The target is a zinc-ribbon domain containing protein from the Terrabacteria group: MSFEDKNLTCRECSQTFVWTAGEQAFYAEKGLVNVPSRCPQCRASRRANGNSSNSSANAPRANRNENRVQHPVTCASCGKETTVPFVPKYDRPVYCSDCFDQQRAGLAR

The starting design is an 89-residue minibinder: NPPPRRYRVMIEIDGNEMIFRSRRGESLYALLRRTLRIIDEYLRMHGEPLSSEAFMELDYSVMQLGPGEEYRDRLDGNIIRITIERLPQ

Modelled complex:
């Protein structure tokens, strides 16, 4: 199965953008059932200032860790003292960045 | 007969949606781990991988999601929304 670049129409700005062969392969590999709906420029605009940059409507994650305050924790793997930006629950292990990165690579396994 | 697909996941990153269903025999736990992998690989493919700190927060939050619940946060500038919907039998 081979993919070639395709043109799609952005739902937001109506401009044509390229859906690259590589991204098509990603969608197929992951079993995604849809196609991208917005061009890269509209995605960048949403990152920079769109409905996601507002602080009042929904910016704070009040139901979890509203201000991203660092919390001291002891790594469950190596015992290193570190911090995390969420309130750790005692019933779940928390890891330092180094140990977590190794487990993150294991997510790909 | 194969196990029914029980869940549909929608990931939205900066307004772009990635939609998929649970696989045959896939537990909610395995589905959530796969959701995390998709997000990580997607952002990496676009040259914007999440930092270890951000992905750790994402992992912690996503692994607590249940059907009908929504995750929404800004992590390393990326606006990420995830919803999980239980499909009829």
């Amino acid at each position: 199965m081979s993919f070639e670049d395709k043109n799609l129409t952005c739902r937001e700005c109506s401009q044509t953008f390229v859906w690259t062969a590589g991204e098509q392969a990603f969608y197929a590999e992951k079993g995604l059932v849809n196609v991208p709906s917005r061009c890269p420029q509209c995605r960048a605009s949403r990152r920079a200032n769109g409905n996601s940059s507002n602080s009042s409507a929904n910016a704070p994650r009040a139901n979890r860790n509203e201000n991203r305050v660092q919390h001291p924790v002891t790594c469950a793997s190596c015992g290193k003292e570190t911090t995390v930006p969420f309130v750790p629950k005692y019933d779940r292990p928390v890891y330092c960045s180094d140990c977590f990165d190794q487990q993150r690579a294991g997510l790909a396994r | 007969n194969p196990p029914p697909r029980r869940y549909r996941v929608m990931i939205e990153i900066d307004g772009n949606e990635m939609i998929f269903r649970s696989r045959r025999g896939e537990s909610l736990y395995a589905l959530l781990r796969r959701t995390l992998r998709i997000i990580d690989e997607y952002l990496r493919m676009h040259g914007e991988p999440l930092s270890s700190e951000a992905f750790m927060e994402l992992d912690y939050s996503v692994m607590q999601l249940g059907p009908g619940e929504e995750y929404r946060d800004r992590l390393d500038g990326n606006i990420i929304r995830i919803t999980i919907e239980r499909l009829p039998q």

The starting site has two main patches. In one, the binder's second strand runs along target V33 and N34, while its first helix covers target F26 and K30, close to the target arginines R38, R43 and R47. In the other, the binder's second helix rests on a largely nonpolar surface formed by target P85, F86 and F100.

All structures and outcomes here are computed, by predicting each complex and assessing its interface, and none is measured. Each variant makes one or more swaps in the incumbent, the best binder so far, and those swaps carry forward only if the variant replaces it.

We begin with N78Q, on the binder's fourth strand, where the asparagine hydrogen-bonds to target R47. Predicted affinity is about the same, so the starting design stays. Glutamine makes that bond too, which suggests that the amide can reach its partner from either chain length.

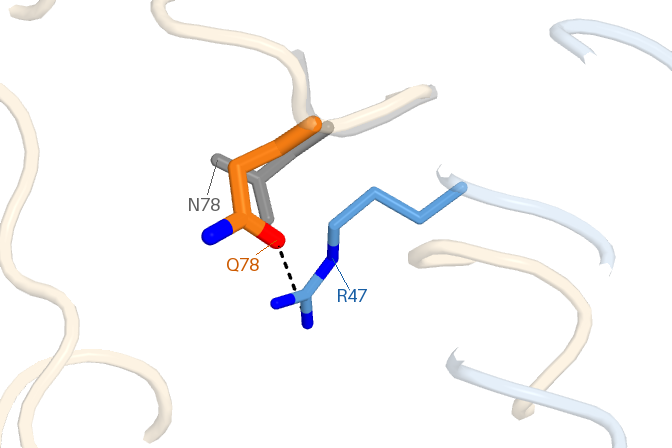
N78Q beside target R47, with the old side chain in gray, the new one in orange and the target in blue. Only one of the repeated predictions is pictured each time, with dashes for its possible hydrogen bonds; the text follows the consensus of the predictions, so the two can differ.

E48R reverses the charge of a loop glutamate that forms a salt bridge with target R47. Predicted affinity increases, and this variant becomes the incumbent. The new arginine lies against target R47 despite their like charges, and binder N78 loses its hydrogen bond to that residue. Arginines can stack their flat ends together, but these contacts do not clearly explain the gain.

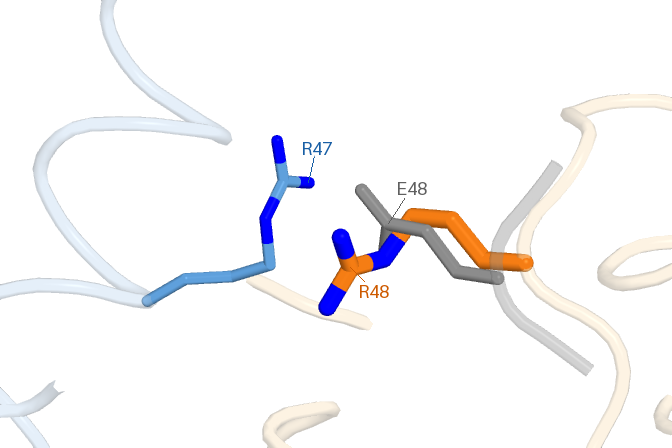
E48R with target R47.

E12D shortens a first-strand glutamate that only grazes target R46. The swap is predicted to be harmless, with no gain to carry forward. Aspartate finds no lasting partner, and binder N16 loses contacts with target P36 and S37. Position 12 probably contributes little directly.

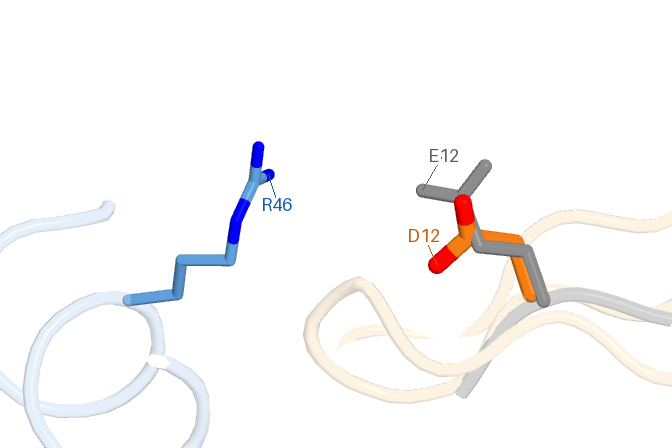
E12D near target R46.

G25R puts a long, charged side chain on a loop glycine that has no regular contact with the target. Predicted affinity hardly moves, and the incumbent stays. Although binder R33 now meets target L107, the new arginine itself engages nothing, which likely explains the indifference.

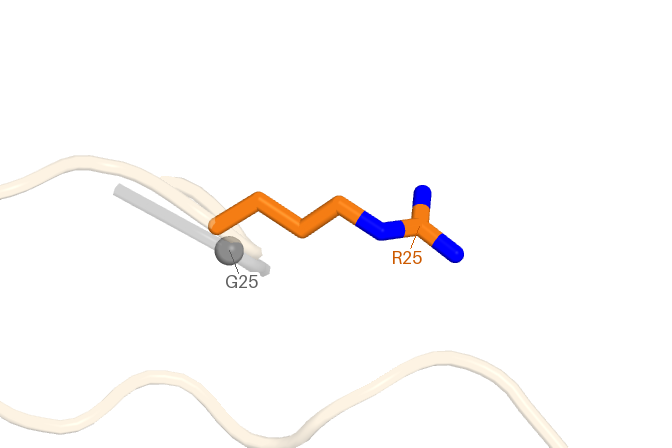
G25R, with no target residue close enough to draw.

E69M replaces a third-strand glutamate that also lacks a consistent partner. This swap is predicted to be helpful and is kept. Methionine settles against target F86 and K89, and the binder shifts its pose. Binder Y60 gains contact with target V84 and a hydrogen bond to the backbone of target Y95, while binder D59 takes over from D40 in pairing with target R104. A flexible, nonpolar side chain plausibly suits the phenylalanine ring and the lysine's hydrocarbon stem, though the rearrangement may supply part of the benefit.

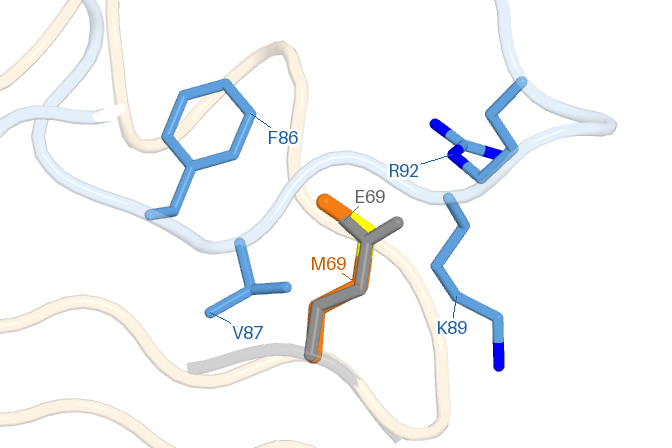
E69M with target F86, V87, K89 and R92, the old binder laid onto the new pose.

The next variant combines M18Q, M69R, G77A and N78A. Binder M18 touches target L32, M69 lies on target F86 and K89, and the other two skim target R47. Predicted affinity decreases sharply, and the variant is dropped. Q18 still reaches target L32, but R69 loses the methionine's contacts, the pose moves, and binder I19 loses its backbone hydrogen bond to target V33. Putting polar groups at two nonpolar contacts is a likely cause, though no single swap can be blamed.

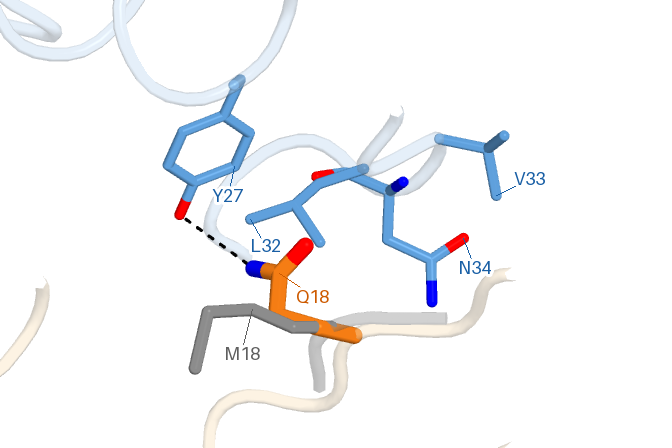
M18Q with target Y27, L32, V33 and N34, the old binder laid onto the new pose.

E41A, M45Q, R74F and I79N also come together. Binder E41 and M45 cover target F26, with E41 also paired to target K30. Binder R74 hydrogen-bonds to the target backbone at R47 and G50, and I79 touches target N67. The set is predicted to be very harmful and is discarded. Contacts with target F26 and N67 survive, but alanine cannot form the salt bridge, phenylalanine cannot donate the hydrogen bonds, and Q45 lacks the methionine's contact with target E23. These losses may add up.

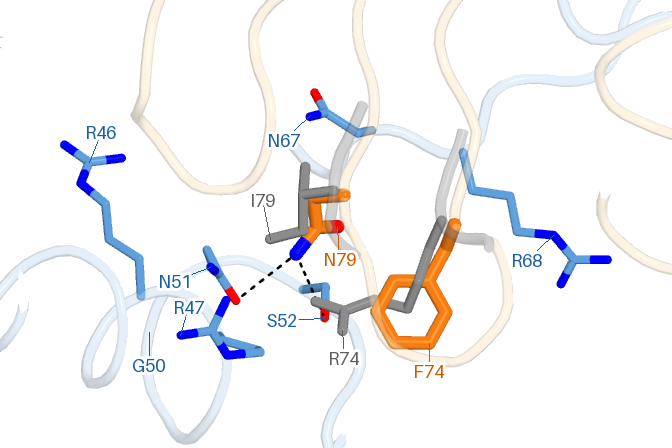
R74F and I79N with target R47, G50, N51, N67 and R68.

Another variant carries G15V, E41Y, H46N and R72F. The backbone of binder G15 bonds to target R38, E41 pairs with target K30, H46 brushes target E23 and R43, and R72 hydrogen-bonds to target N67. Predicted affinity decreases, so the incumbent stands. V15, Y41 and F72 all rest against their predecessors' partners, but without those polar bonds, and N46 makes no lasting contact. Extra bulk may be a poor substitute for matched polar groups here.

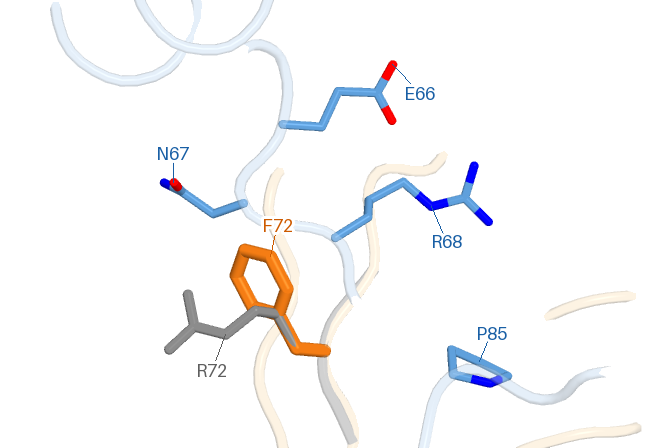
R72F with target E66, N67, R68 and P85.

R74N alone shortens the third-strand arginine that bonds to the backbone of target R47 and G50. Predicted affinity holds level, and the swap is not adopted. Asparagine keeps the bond to target G50 and adds one to target N51, so a smaller, neutral donor appears to be enough.

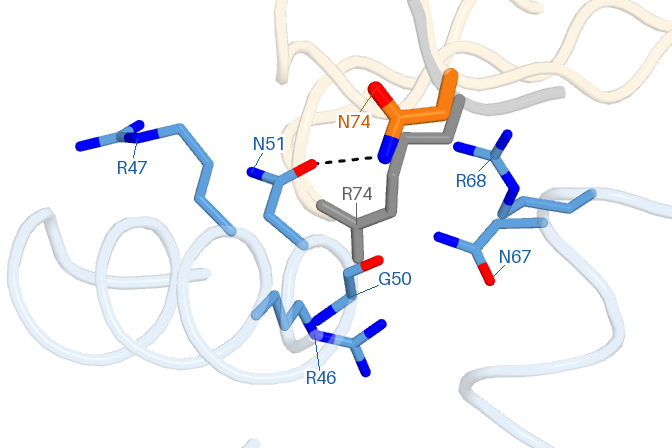
R74N with target R47, G50, N51 and R68.

G77D adds an acid at a loop position on the fringe of target R47. It is predicted to make no real difference, and glycine stays. The aspartate is just as marginal and forms no salt bridge. An opposite charge nearby probably offers little unless the two groups meet.

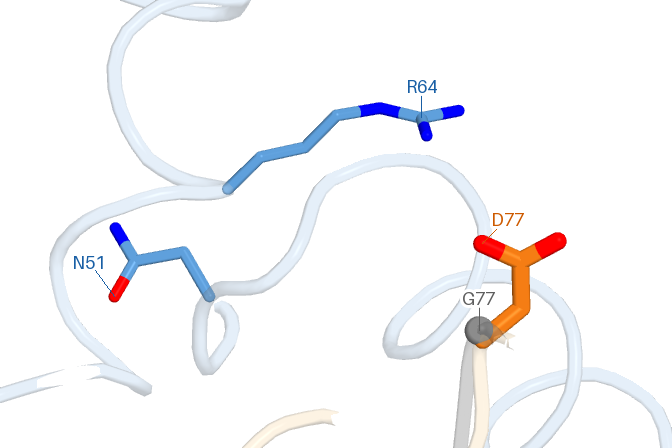
G77D with target N51 and R64.

Next come E41A, R48K, Y71N and R72Y. Binder E41 pairs with target K30, R48 leans on target R47, Y71 covers target P85, and R72 bonds to target N67 and, backbone to backbone, to target P85. A large decrease in predicted affinity rules the variant out. The pose changes, the salt bridge to target K30 disappears, and N71 leaves target P85. Y72 pairs its backbone with target R61 instead, and binder Y60 loses target V84 and Y95. Displacement of the third strand may be central, although the four swaps cannot be separated.

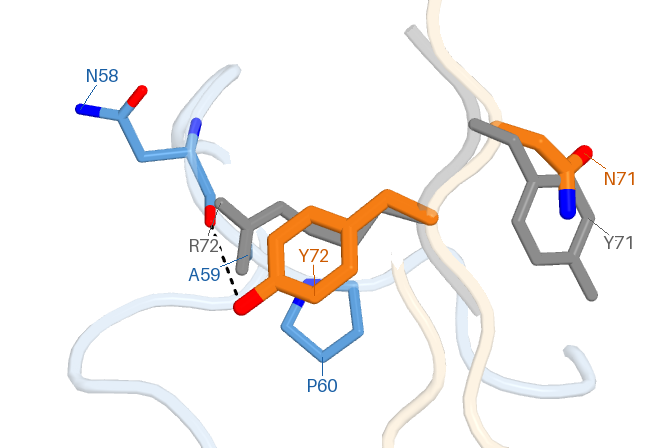
R72Y and Y71N with target N58, A59 and P60, the old binder laid onto the new pose.

R74K keeps the positive charge of the arginine that bonds to target R47 and G50. The swap is predicted to be harmless, but it does not displace the incumbent. Like asparagine, lysine bonds to target G50 and N51, which suggests that several hydrogen-bond donors can serve here.

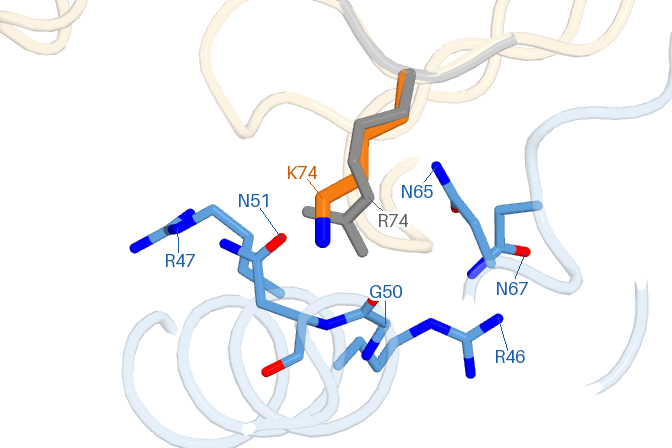
R74K with target R47, G50, N51 and N67.

F20N replaces a second-strand phenylalanine that sits against target L32. This is predicted to be harmful, and phenylalanine is retained. Asparagine still touches the leucine, but a small polar amide presumably matches it less well than a broad nonpolar ring. A contact can persist while its quality falls.

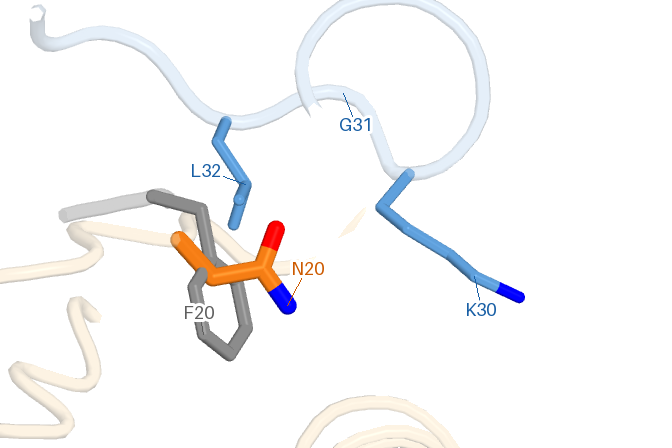
F20N with target K30, G31 and L32.

L28Y, Y60S, G77M and I79T form the next variant. Binder Y60, on the second helix, nestles among target V84, Y95, C96, S97 and F100. Binder L28 and G77 are peripheral, and I79 touches target N67. Predicted affinity decreases, and none of the swaps is kept. S60 hydrogen-bonds to target S97 and still meets F100, but gives up the rest of that pocket, while M77 reaches target N51. Losing the large ring is a plausible cause, though it is not tested alone.

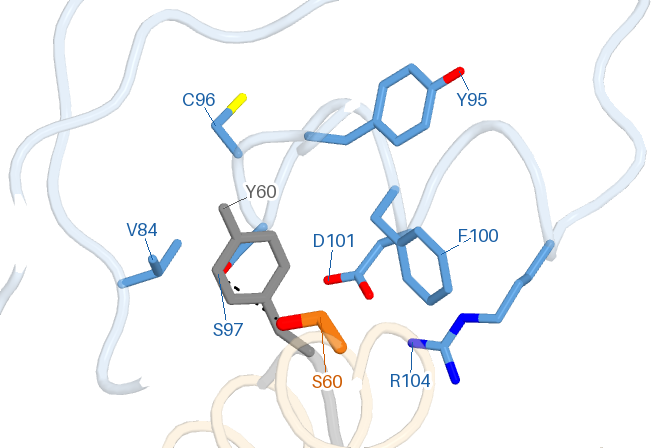
Y60S with target V84, Y95, C96, S97 and F100.

G25R returns alongside M56R, Y60W and S61A. In the incumbent, G25 and M56 have no stable partners, Y60 occupies the pocket between target V84 and F100, and S61 touches target P85 and F86. Predicted affinity increases, and all four swaps pass into the new incumbent. Tryptophan keeps the hydrogen bond to the backbone of target Y95 and extends to target P85. Alanine retains serine's neighbors, R56 only brushes target D101, and R25 remains free. A larger ring and a less polar residue beside it may suit this surface better. G25R was neutral alone, but the other contributions are unresolved.

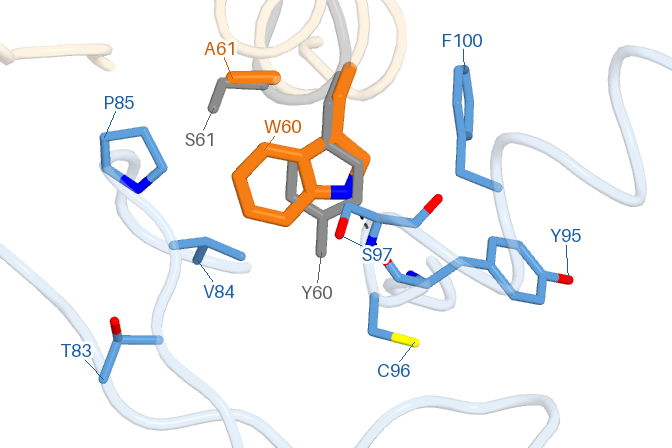
Y60W and S61A with target V84, P85, Y95, C96, S97 and F100.

R86E reverses a fourth-strand charge that has no steady partner on the target. Predicted affinity is essentially unchanged, as is the incumbent. The glutamate is equally unengaged, as expected for a position outside the interface.

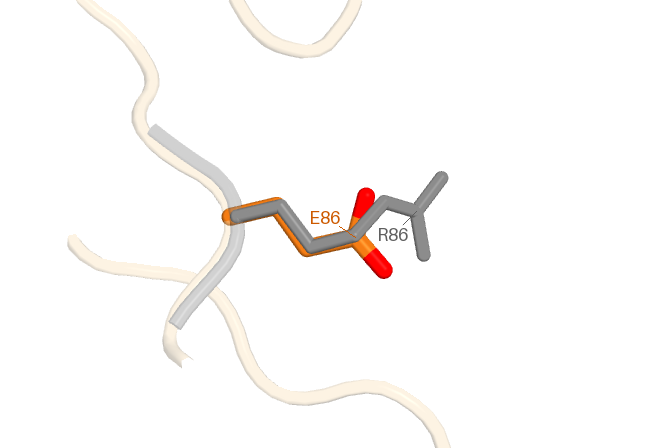
R86E, with no target residue near enough to show.

S51D, D59R, Q64R and I79D each alter charge. Binder S51 is free of the target, D59 pairs with target R104, Q64 touches target F86 and F100 and bonds to target Y95, and I79 meets target N67. The combination is predicted to be strongly harmful and is rejected. R64 preserves the glutamine's contacts, but R59 puts a positive charge beside target R104, D79 loses target N67, and binder E70 loses its backbone bond to target V87. The broken salt bridge is a reasonable suspect, though E48R shows that such a reversal need not hurt everywhere.

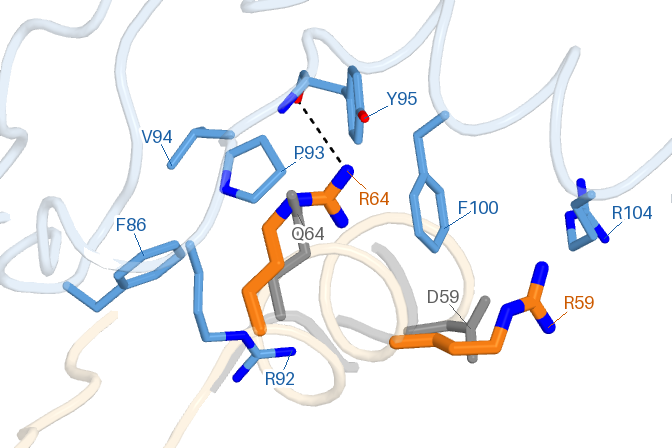
Q64R and D59R with target F86, R92, Y95, F100 and R104.

M45F replaces a first-helix methionine lying on target E23 and F26. The swap is predicted to be neutral, so methionine remains. The ring contacts target G22 and E23 instead, apparently trading one patch of surface for another of similar value.

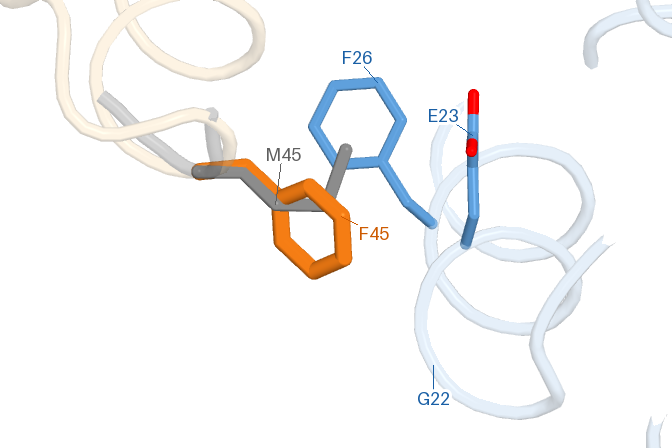
M45F with target G22, E23 and F26.

The best design carries G25R, E48R, M56R, Y60W, S61A and E69M. Its interface is modelled with confidence, and its predicted affinity is far higher than that of the start.

Its sequence is: NPPPRRYRVMIEIDGNEMIFRSRRRESLYALLRRTLRIIDEYLRMHGRPLSSEAFRELDWAVMQLGPGMEYRDRLDGNIIRITIERLPQ

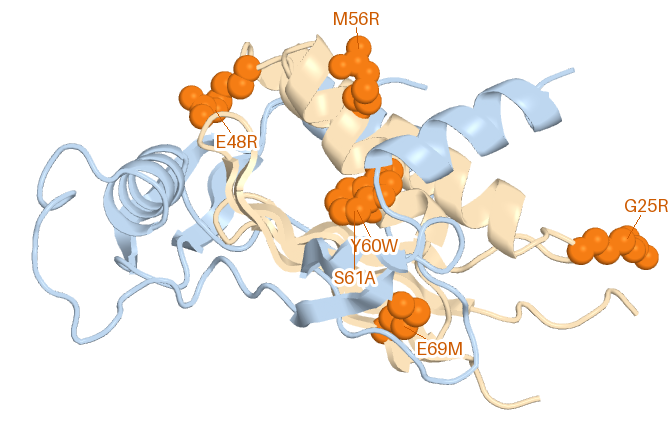
The whole final complex, with the target in pale blue, the binder in pale orange and the side chains that differ from the start as orange spheres.

The predictions favor a binder that covers the target surface around V84, P85, F86 and F100 with nonpolar side chains. Methionine at binder position 69 has the clearest support. A large aromatic that can donate a hydrogen bond at 60, alanine at 61 and tyrosine at 71 also fit, though their evidence comes from combined swaps. On the other patch, the predictions favor phenylalanine at binder position 20, and perhaps methionine at 18, against target L32. Backbone hydrogen bonds align both patches, joining binder I19 to target V33, and binder E70 and R72 to target V87 and P85.

Around these contacts, the favored design keeps acids at binder positions 41 and 59, facing target K30 and R104. Position 48 prefers arginine to glutamate, and 74 accepts arginine, lysine or asparagine. Single swaps at binder positions 12, 25, 45, 77, 78 and 86 offer little. The changes to avoid, by these predictions, are polar replacements at 20 and probably 69, along with combinations that shrink the ring at 60, break those two salt bridges or pull the third strand away from target P85.